# Shaping a minibinder against a YdhG-like protein

The starting design is a helical minibinder of 66 residues that rests its second and third helices against a YdhG-like domain-containing protein from Gammaproteobacteria. All structures and binding outcomes here are computed, not measured.

Target sequence: MKPASVEDYIASKPPNAQQRLRELQSYLRATVAEAQDLLKWGKPALVDDGILFVYAAAKNHISLHPTPSVVAQLQNQLGSHEYSENTIKFPINEPIPSTLVTTIAELRVFEKNSLGIKWR

Starting binder sequence: MAEMERLMRRGLGEAALFREFARWYYRQQGIDPPDASDDEFDAAVGAYWRAQAAYERREARRRRHR

Backbone model:
């Protein structure tokens, strides 16, 4: 059954993935209180006049997709977290790092609002 | 790369551009788009941004070198 909402998506996952998804969602939302939780292509997204973030729970990790611009700006701050062009991975078996996620969210919000960078 | 160029010419909005690219990408992998896993989604995001960067490099060359 395909989820109809972000809440349904999260509820469809194993308990440990649900916990990590709710942690990630909470940290992102703390920075973007006015954003809407919507599904984009069946995946959780935060939207405020365009996409801010997309995230998803894969088998062994949570993926966060801000923009390549944000990932590039932070690559020396990602520590041991795996990343690529527009993906930052968080292991499901560890707490989501609140400080790092807050930094990601602040950079993404700034670039969208001040520089007009879109999730294209 | 040819698919990204075709899609860029359509002037699709933010979500629609990724949607159409991902559907094409999944079909190239033999995956029916509704059945794509979260891991396959991650791969599609990576492919999308690589294709977009390649398209932009080609556009920059085209403007300088015709």
């Amino acid at each position: 059954m395909k989820p109809a909402s972000v809440e349904d998506y999260i509820a469809s996952k194993p308990p440990n993935a649900q916990q990590r998804l709710r942690e990630l969602q909470s940290y992102l939302r703390a920075t973007v209180a006015e954003a809407q939780d919507l599904l984009k292509w069946g995946k959780p997204a935060l939207v405020d006049d365009g996409i801010l973030f997309v995230y998803a729970a894969a088998k062994n990790h949570i993926s966060l997709h801000p923009t390549p611009s944000v990932v590039a700006q932070l690559q020396n701050q990602l520590g041991s977290h795996e990343y690529s062009e527009n993906t930052i991975k968080f292991p499901i078996n560890e707490p989501i790092p609140s400080t790092l996620v807050t930094t990601i969210a602040e950079l993404r919000v700034f670039e969208k609002n001040s520089l007009g960078i879109k999730w294209r | 790369m040819a698919e990204m160029e075709r899609l860029m010419r359509r002037g699709l909005g933010e979500a629609a551009l990724f949607r159409e690219f991902a559907r094409w990408y999944y079909r190239q992998q033999g995956i029916d788009p509704p059945d794509a896993s979260d891991d396959e989604f991650d791969a599609a995001v990576g492919a999308y941004w690589r294709a977009q960067a390649a398209y932009e490099r080609r556009e920059a060359r085209r403007r300088r070198h015709r």

On binder helix 2, E14 hydrogen-bonds to the target backbone, while A15, F18 and R19 gather around target W41. On helix 3, D38, F41, D42 and V45 meet the target's strands, and Y48 and W49 reach its C-terminal tail. Each trial mutates the running best, initially this design.

## The target's strands and W41 loop

Trial 1. How would F41→I in the binder change the interaction with the target?

Result: It is predicted to weaken it greatly. Binder F41 lies against target W41, K43 and V54, whereas the isoleucine variant cannot be placed reliably. A short, branched side chain probably cannot cover the same surface as a flat ring.

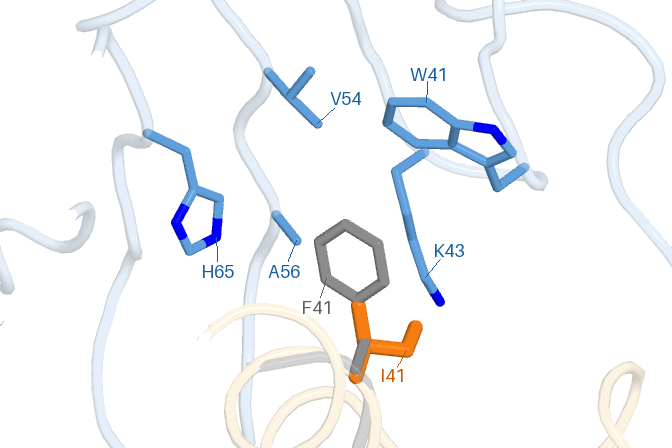
F41→I overlaid on the earlier pose, with the old side chain gray, the new one orange, and target W41, K43 and V54 blue. The close-ups each come from a single predicted structure, whose polar contacts are dashed; the text goes by what most predictions agree on, which may be fewer bonds.

Trial 2. After F18→R, does binding go down?

Result: Yes, predicted binding falls sharply. Binder F18 touches two target tryptophans, W41 and W119. With arginine no dependable pose emerges, suggesting that a flexible, charged side chain suits this aromatic patch poorly.

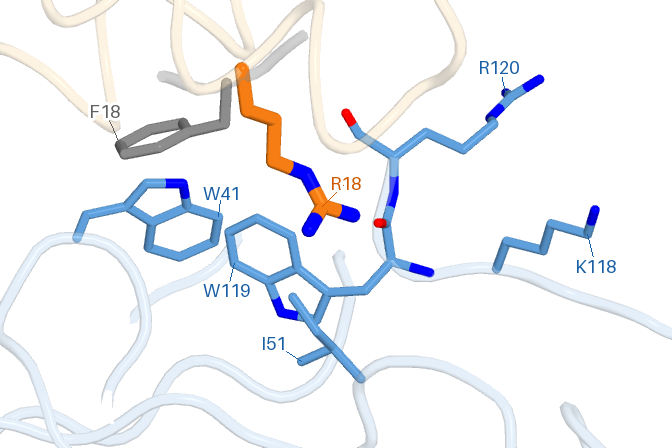
F18→R overlaid on the earlier pose, near target W41 and W119.

Trial 3. Does E14→N + F41→D leave binding unchanged?

Result: No, predicted binding goes down, and the pose is uncertain. Asparagine may be too short for binder E14's hydrogen bonds to the backbone of target I51 and W119, while aspartate puts charge where a ring was packed. Their effects cannot be separated.

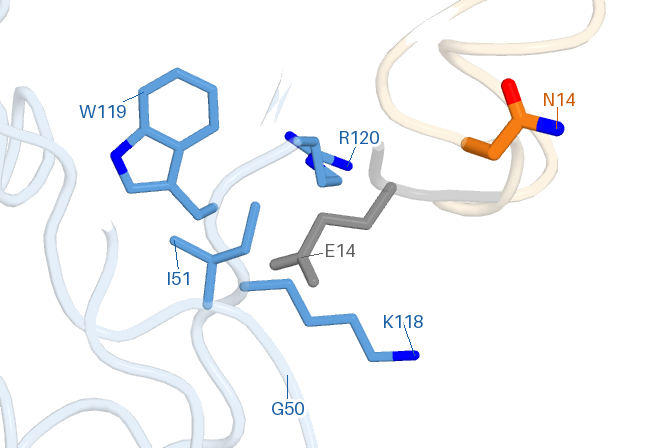
E14→N overlaid on the earlier pose, near target I51, W119 and R120.

Trial 4. What would F41→M do to the interaction?

Result: It would weaken it greatly, by prediction. Methionine is hydrophobic, yet the variant finds no convincing fit. The surface of target W41, K43 and V54 seems to need shape as well as greasiness.

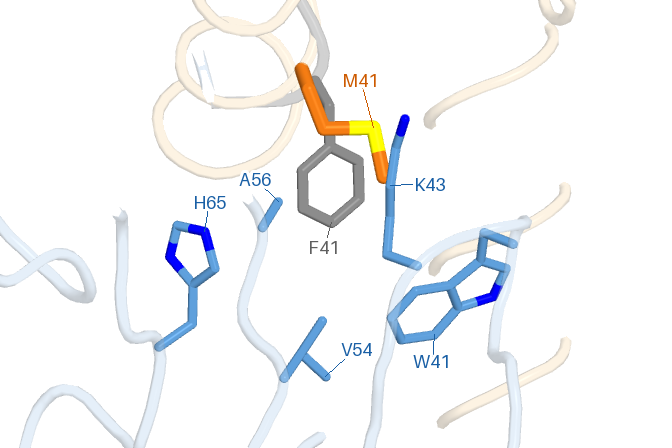
F41→M overlaid on the earlier pose, near target W41, K43 and V54.

Trial 5. Does binding drop after E14→L + F41→Y?

Result: Yes, computed binding drops steeply, with no reliable placement. Leucine cannot make glutamate's side-chain hydrogen bonds, and tyrosine's hydroxyl may crowd the ring's site. Either could be responsible, and the starting design remains the running best.

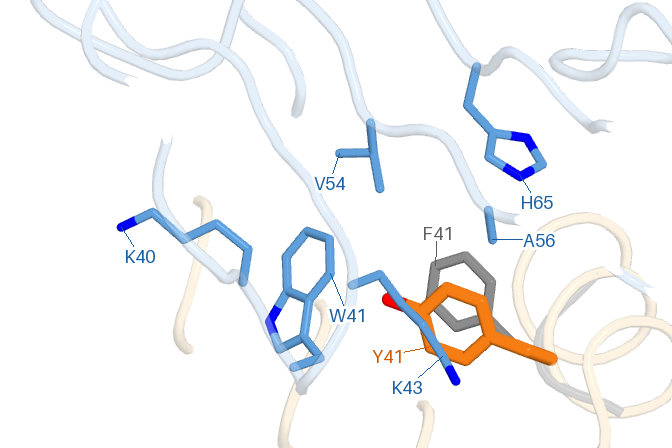
F41→Y overlaid on the earlier pose, near target W41, K43 and V54.

Trial 6. Does D42→E leave binding as it is?

Result: No, predicted binding goes up, and this becomes the running best. Binder D42 hydrogen-bonds to target H61, S63 and H65. Glutamate gives up the H65 bond, keeps the others, rests against H61 and forms a salt bridge with target K89. Its extra carbon probably brings the charge within reach of that lysine.

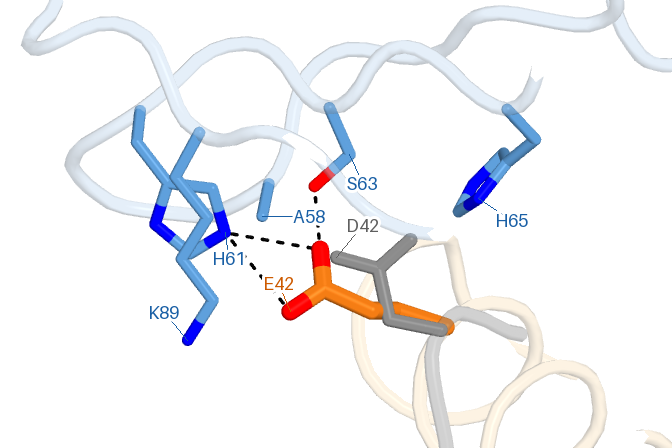
D42→E among target H61, S63, H65 and K89.

## Along helix 3, from the strands to the target's tail

Trial 7. How would Y48→Q change the interaction?

Result: It is expected to weaken it greatly. In the running best, binder Y48 only grazes target W119 and R120, yet glutamine leaves the pose unresolved. Such light contact does not explain so large a loss.

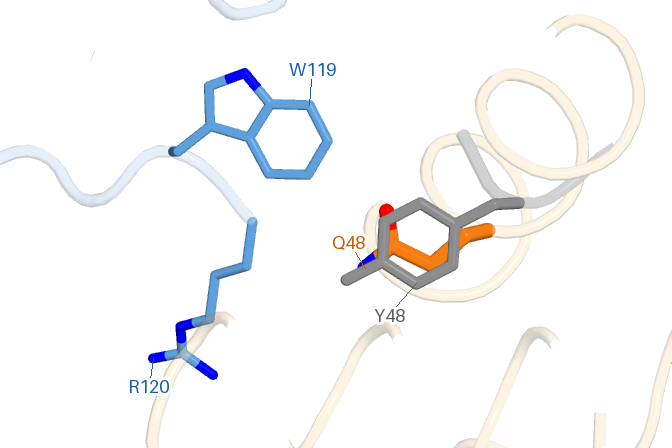
Y48→Q beside target W119 and R120.

Trial 8. After E56→D, does binding go down?

Result: No, predicted binding stays about level. Neither acid holds a steady target contact from this spot on helix 3, so shortening it plausibly matters little. The running best keeps E56.

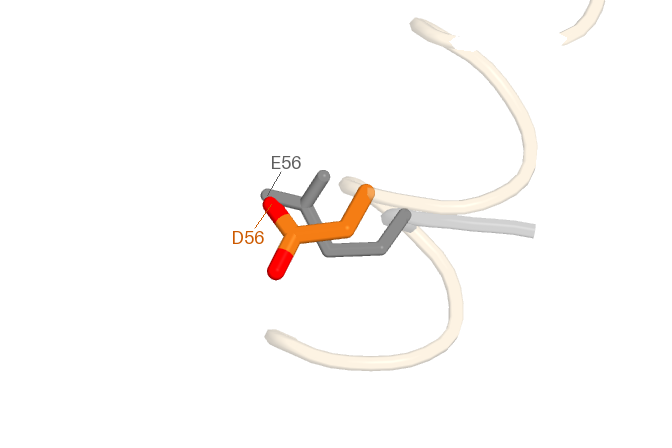
E56→D, with no target residue near enough to draw.

Trial 9. Is binding unchanged by M8→V + F41→M?

Result: No, modelled binding falls a long way, and no clear pose remains. Binder M8, on helix 1, merely brushes target R120, while F41 nestles against target W41, K43, V54 and A56. Since F41→M alone was costly in trial 4, it is the likelier cause.

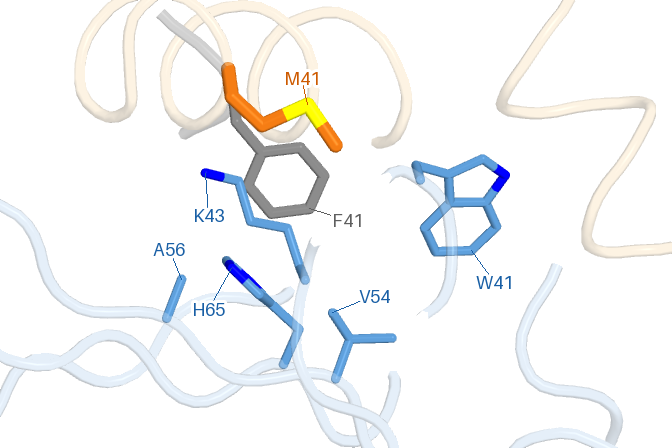
F41→M beside target W41, K43, V54 and A56.

Trial 10. How would W49→F affect the interaction?

Result: It is predicted to strengthen it, and F49 is carried forward. Binder W49 contacts target P68, N86, W119 and R120. Phenylalanine trades R120 for target E85, so the smaller ring may sit more comfortably here. Elsewhere, binder E42 gains contact with target T87, and binder F18 loses target W119.

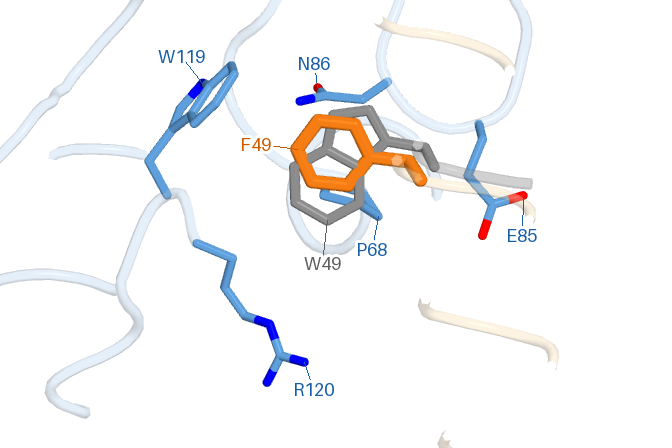
W49→F among target P68, E85, N86, W119 and R120.

Trial 11. Does binding decline with F41→Q + E56→P?

Result: Yes, predicted binding declines severely, without a trustworthy pose. Glutamine puts a polar amide in the ring's place. Proline removes the salt bridge that binder E56 now makes with target R120 and may distort helix 3. Both could contribute.

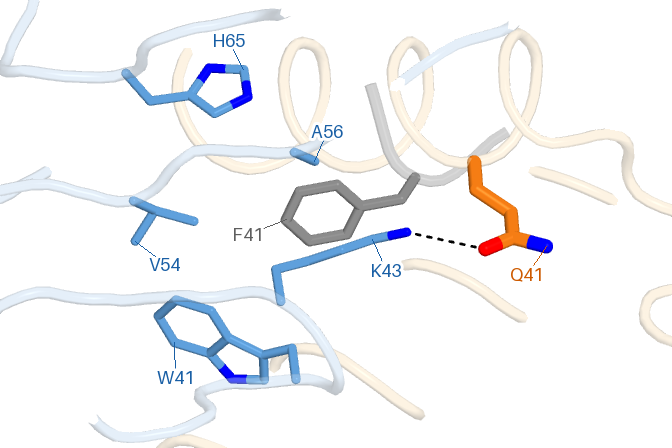
F41→Q beside target W41, K43, V54 and A56.

Trial 12. Does Y48→R leave binding unchanged?

Result: No, computed binding goes far down. Binder Y48 now leans on target R120 and hydrogen-bonds to its backbone; the arginine variant has no settled placement. Charge repulsion is possible, but neutral glutamine also fared badly, so losing the tyrosine ring is the better shared explanation.

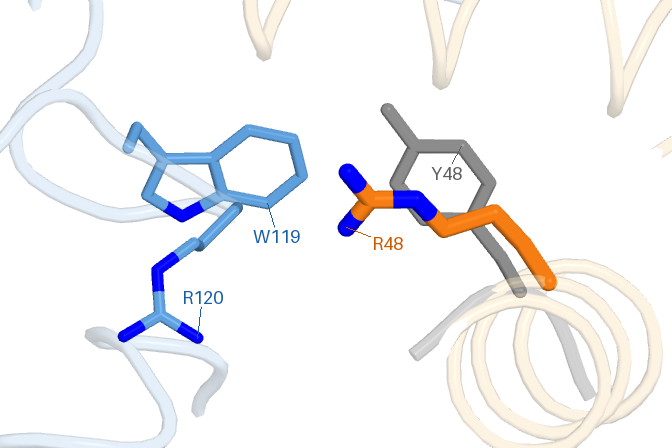
Y48→R beside target W119 and R120.

## The rim and the aromatic contacts within it

Trial 13. What would E14→F + F41→Y do to the interaction?

Result: It would greatly weaken the modelled interaction, leaving the pose in doubt. Phenylalanine cannot replace binder E14's hydrogen bonds to the backbone of target I51, W119 and R120. As in trial 5, tyrosine arrives with a second mutation, so its own effect is unknown.

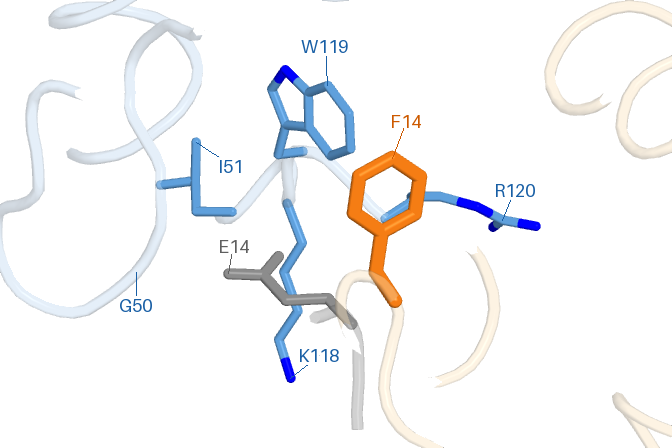
E14→F overlaid on the earlier pose, near target I51, W119 and R120.

Trial 14. After A2→T + P34→E, does binding go down?

Result: No, predicted binding goes up instead, and both mutations join the running best. Binder P34, in a loop, has no lasting target contact at this stage, whereas glutamate forms a salt bridge with target K2. Binder F18 also regains target W119. Binder position 2 makes no steady contact before or after, so the salt bridge is a plausible reason, though neither mutation is tested alone.

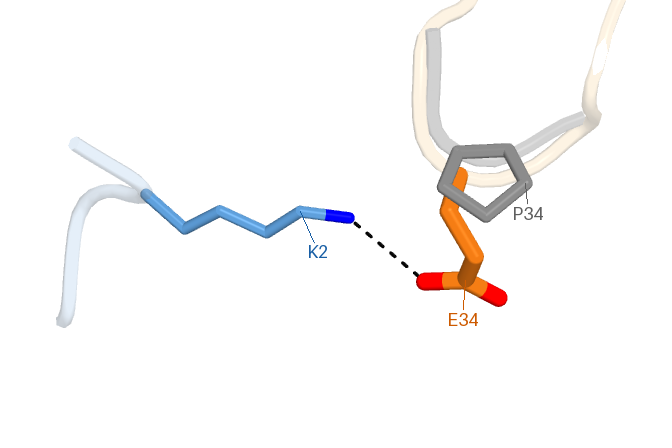
P34→E beside target K2.

Trial 15. Does Q52→R leave binding unchanged?

Result: Yes, it is predicted to be about the same, and binder Q52 stays. Both residues lie against target R120 and hydrogen-bond to its backbone. Arginine brings like charges close together, apparently at little net cost.

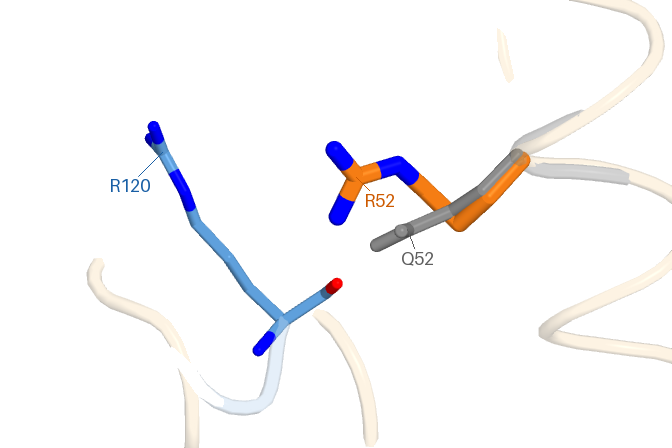
Q52→R beside target R120.

Trial 16. How would F18→L + F49→L change the interaction?

Result: A large weakening is predicted, with no secure pose. Binder F18 meets target W41 and W119, while F49 spans target P68, E85, N86, W119 and, by now, R120. Leucines probably cover these surfaces less well than rings, but the loss cannot be assigned to either position.

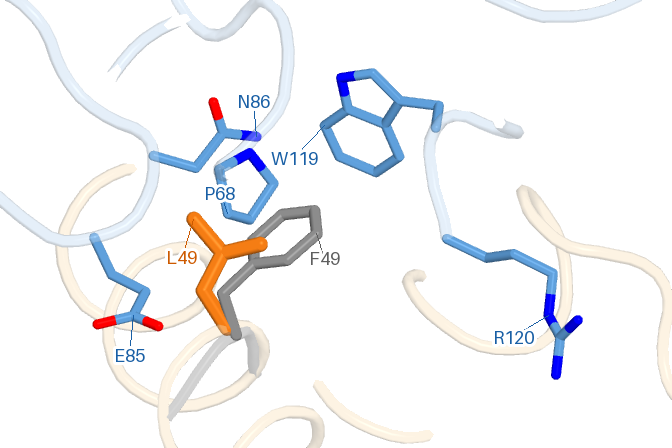
F49→L overlaid on the earlier pose, near target P68, N86 and W119.

Trial 17. Does binding fall after D38→H?

Result: No, predicted binding stays roughly level. Binder D38 hydrogen-bonds to target Y9 and forms salt bridges with target K13 and K43. Histidine instead lies along target A56, A57 and A58 and hydrogen-bonds to target S63, while binder D39 loses its hold on target A58 and K59. Gains and losses seem to balance, and D38 is retained.

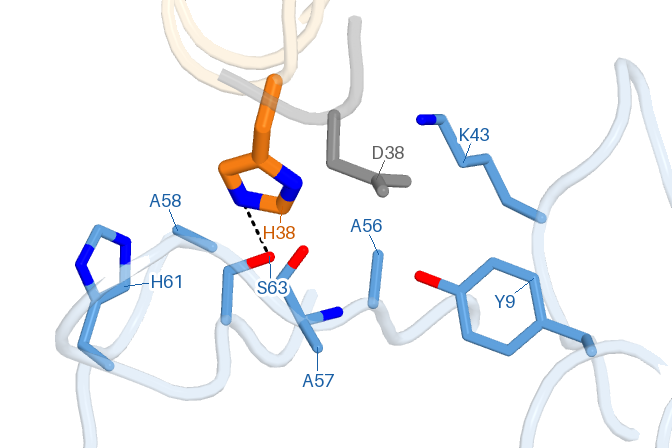
D38→H among target Y9, K43, A56, A57, A58 and S63.

Trial 18. Is binding unchanged by F41→R?

Result: No, computed binding drops heavily, and the variant cannot be positioned with confidence. Arginine would put positive charge near target K43, but uncharged replacements also fared poorly, which points to the lost ring packing against target W41, K43 and V54.

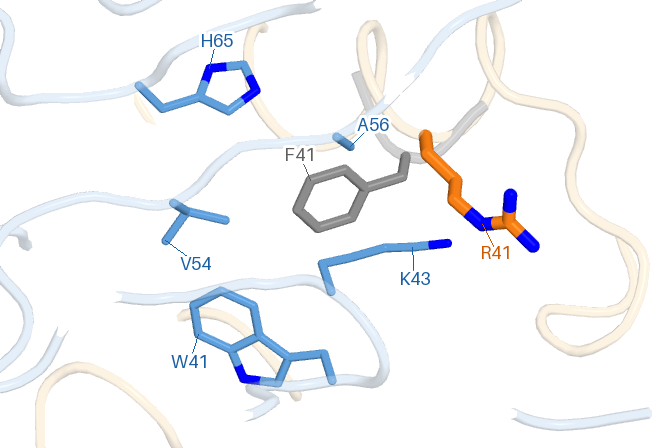
F41→R overlaid on the earlier pose, near target W41, K43 and V54.

## The whole interface

The best design overall carries A2→T + P34→E + D42→E + W49→F. It is predicted to bind far better than the start, and its interface is modelled with confidence.

Final binder sequence: MTEMERLMRRGLGEAALFREFARWYYRQQGIDPEDASDDEFEAAVGAYFRAQAAYERREARRRRHR

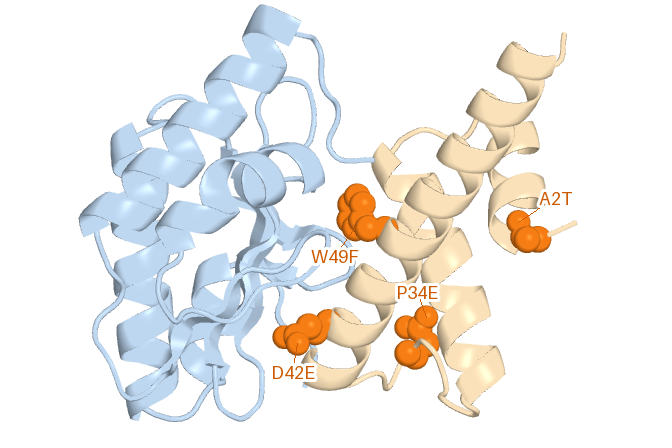
The final complex, with the target pale blue, the binder pale orange and side chains that differ from the start as orange spheres.

The predictions favor a binder built around aromatic side chains: F41 against target W41, K43 and V54, F18 against the target's tryptophans, and Y48 near its tail, although contacts explain that tyrosine only partly. At binder position 49, phenylalanine is preferred to the bulkier tryptophan.

Around these rings, they favor acids that reach polar partners. Glutamate beats aspartate at binder position 42, where it meets target K89. Binder E34 beside target K2 and binder E14 against the backbone of target I51 also look useful, though both are tested only in paired mutations. There is some freedom at binder positions 38, 52 and 56, where histidine, arginine and aspartate, respectively, change little.

The predictions argue against trading the rings for non-aromatic side chains: arginine at binder position 18, 41 or 48, glutamine at 48, and even hydrophobic isoleucine or methionine at 41.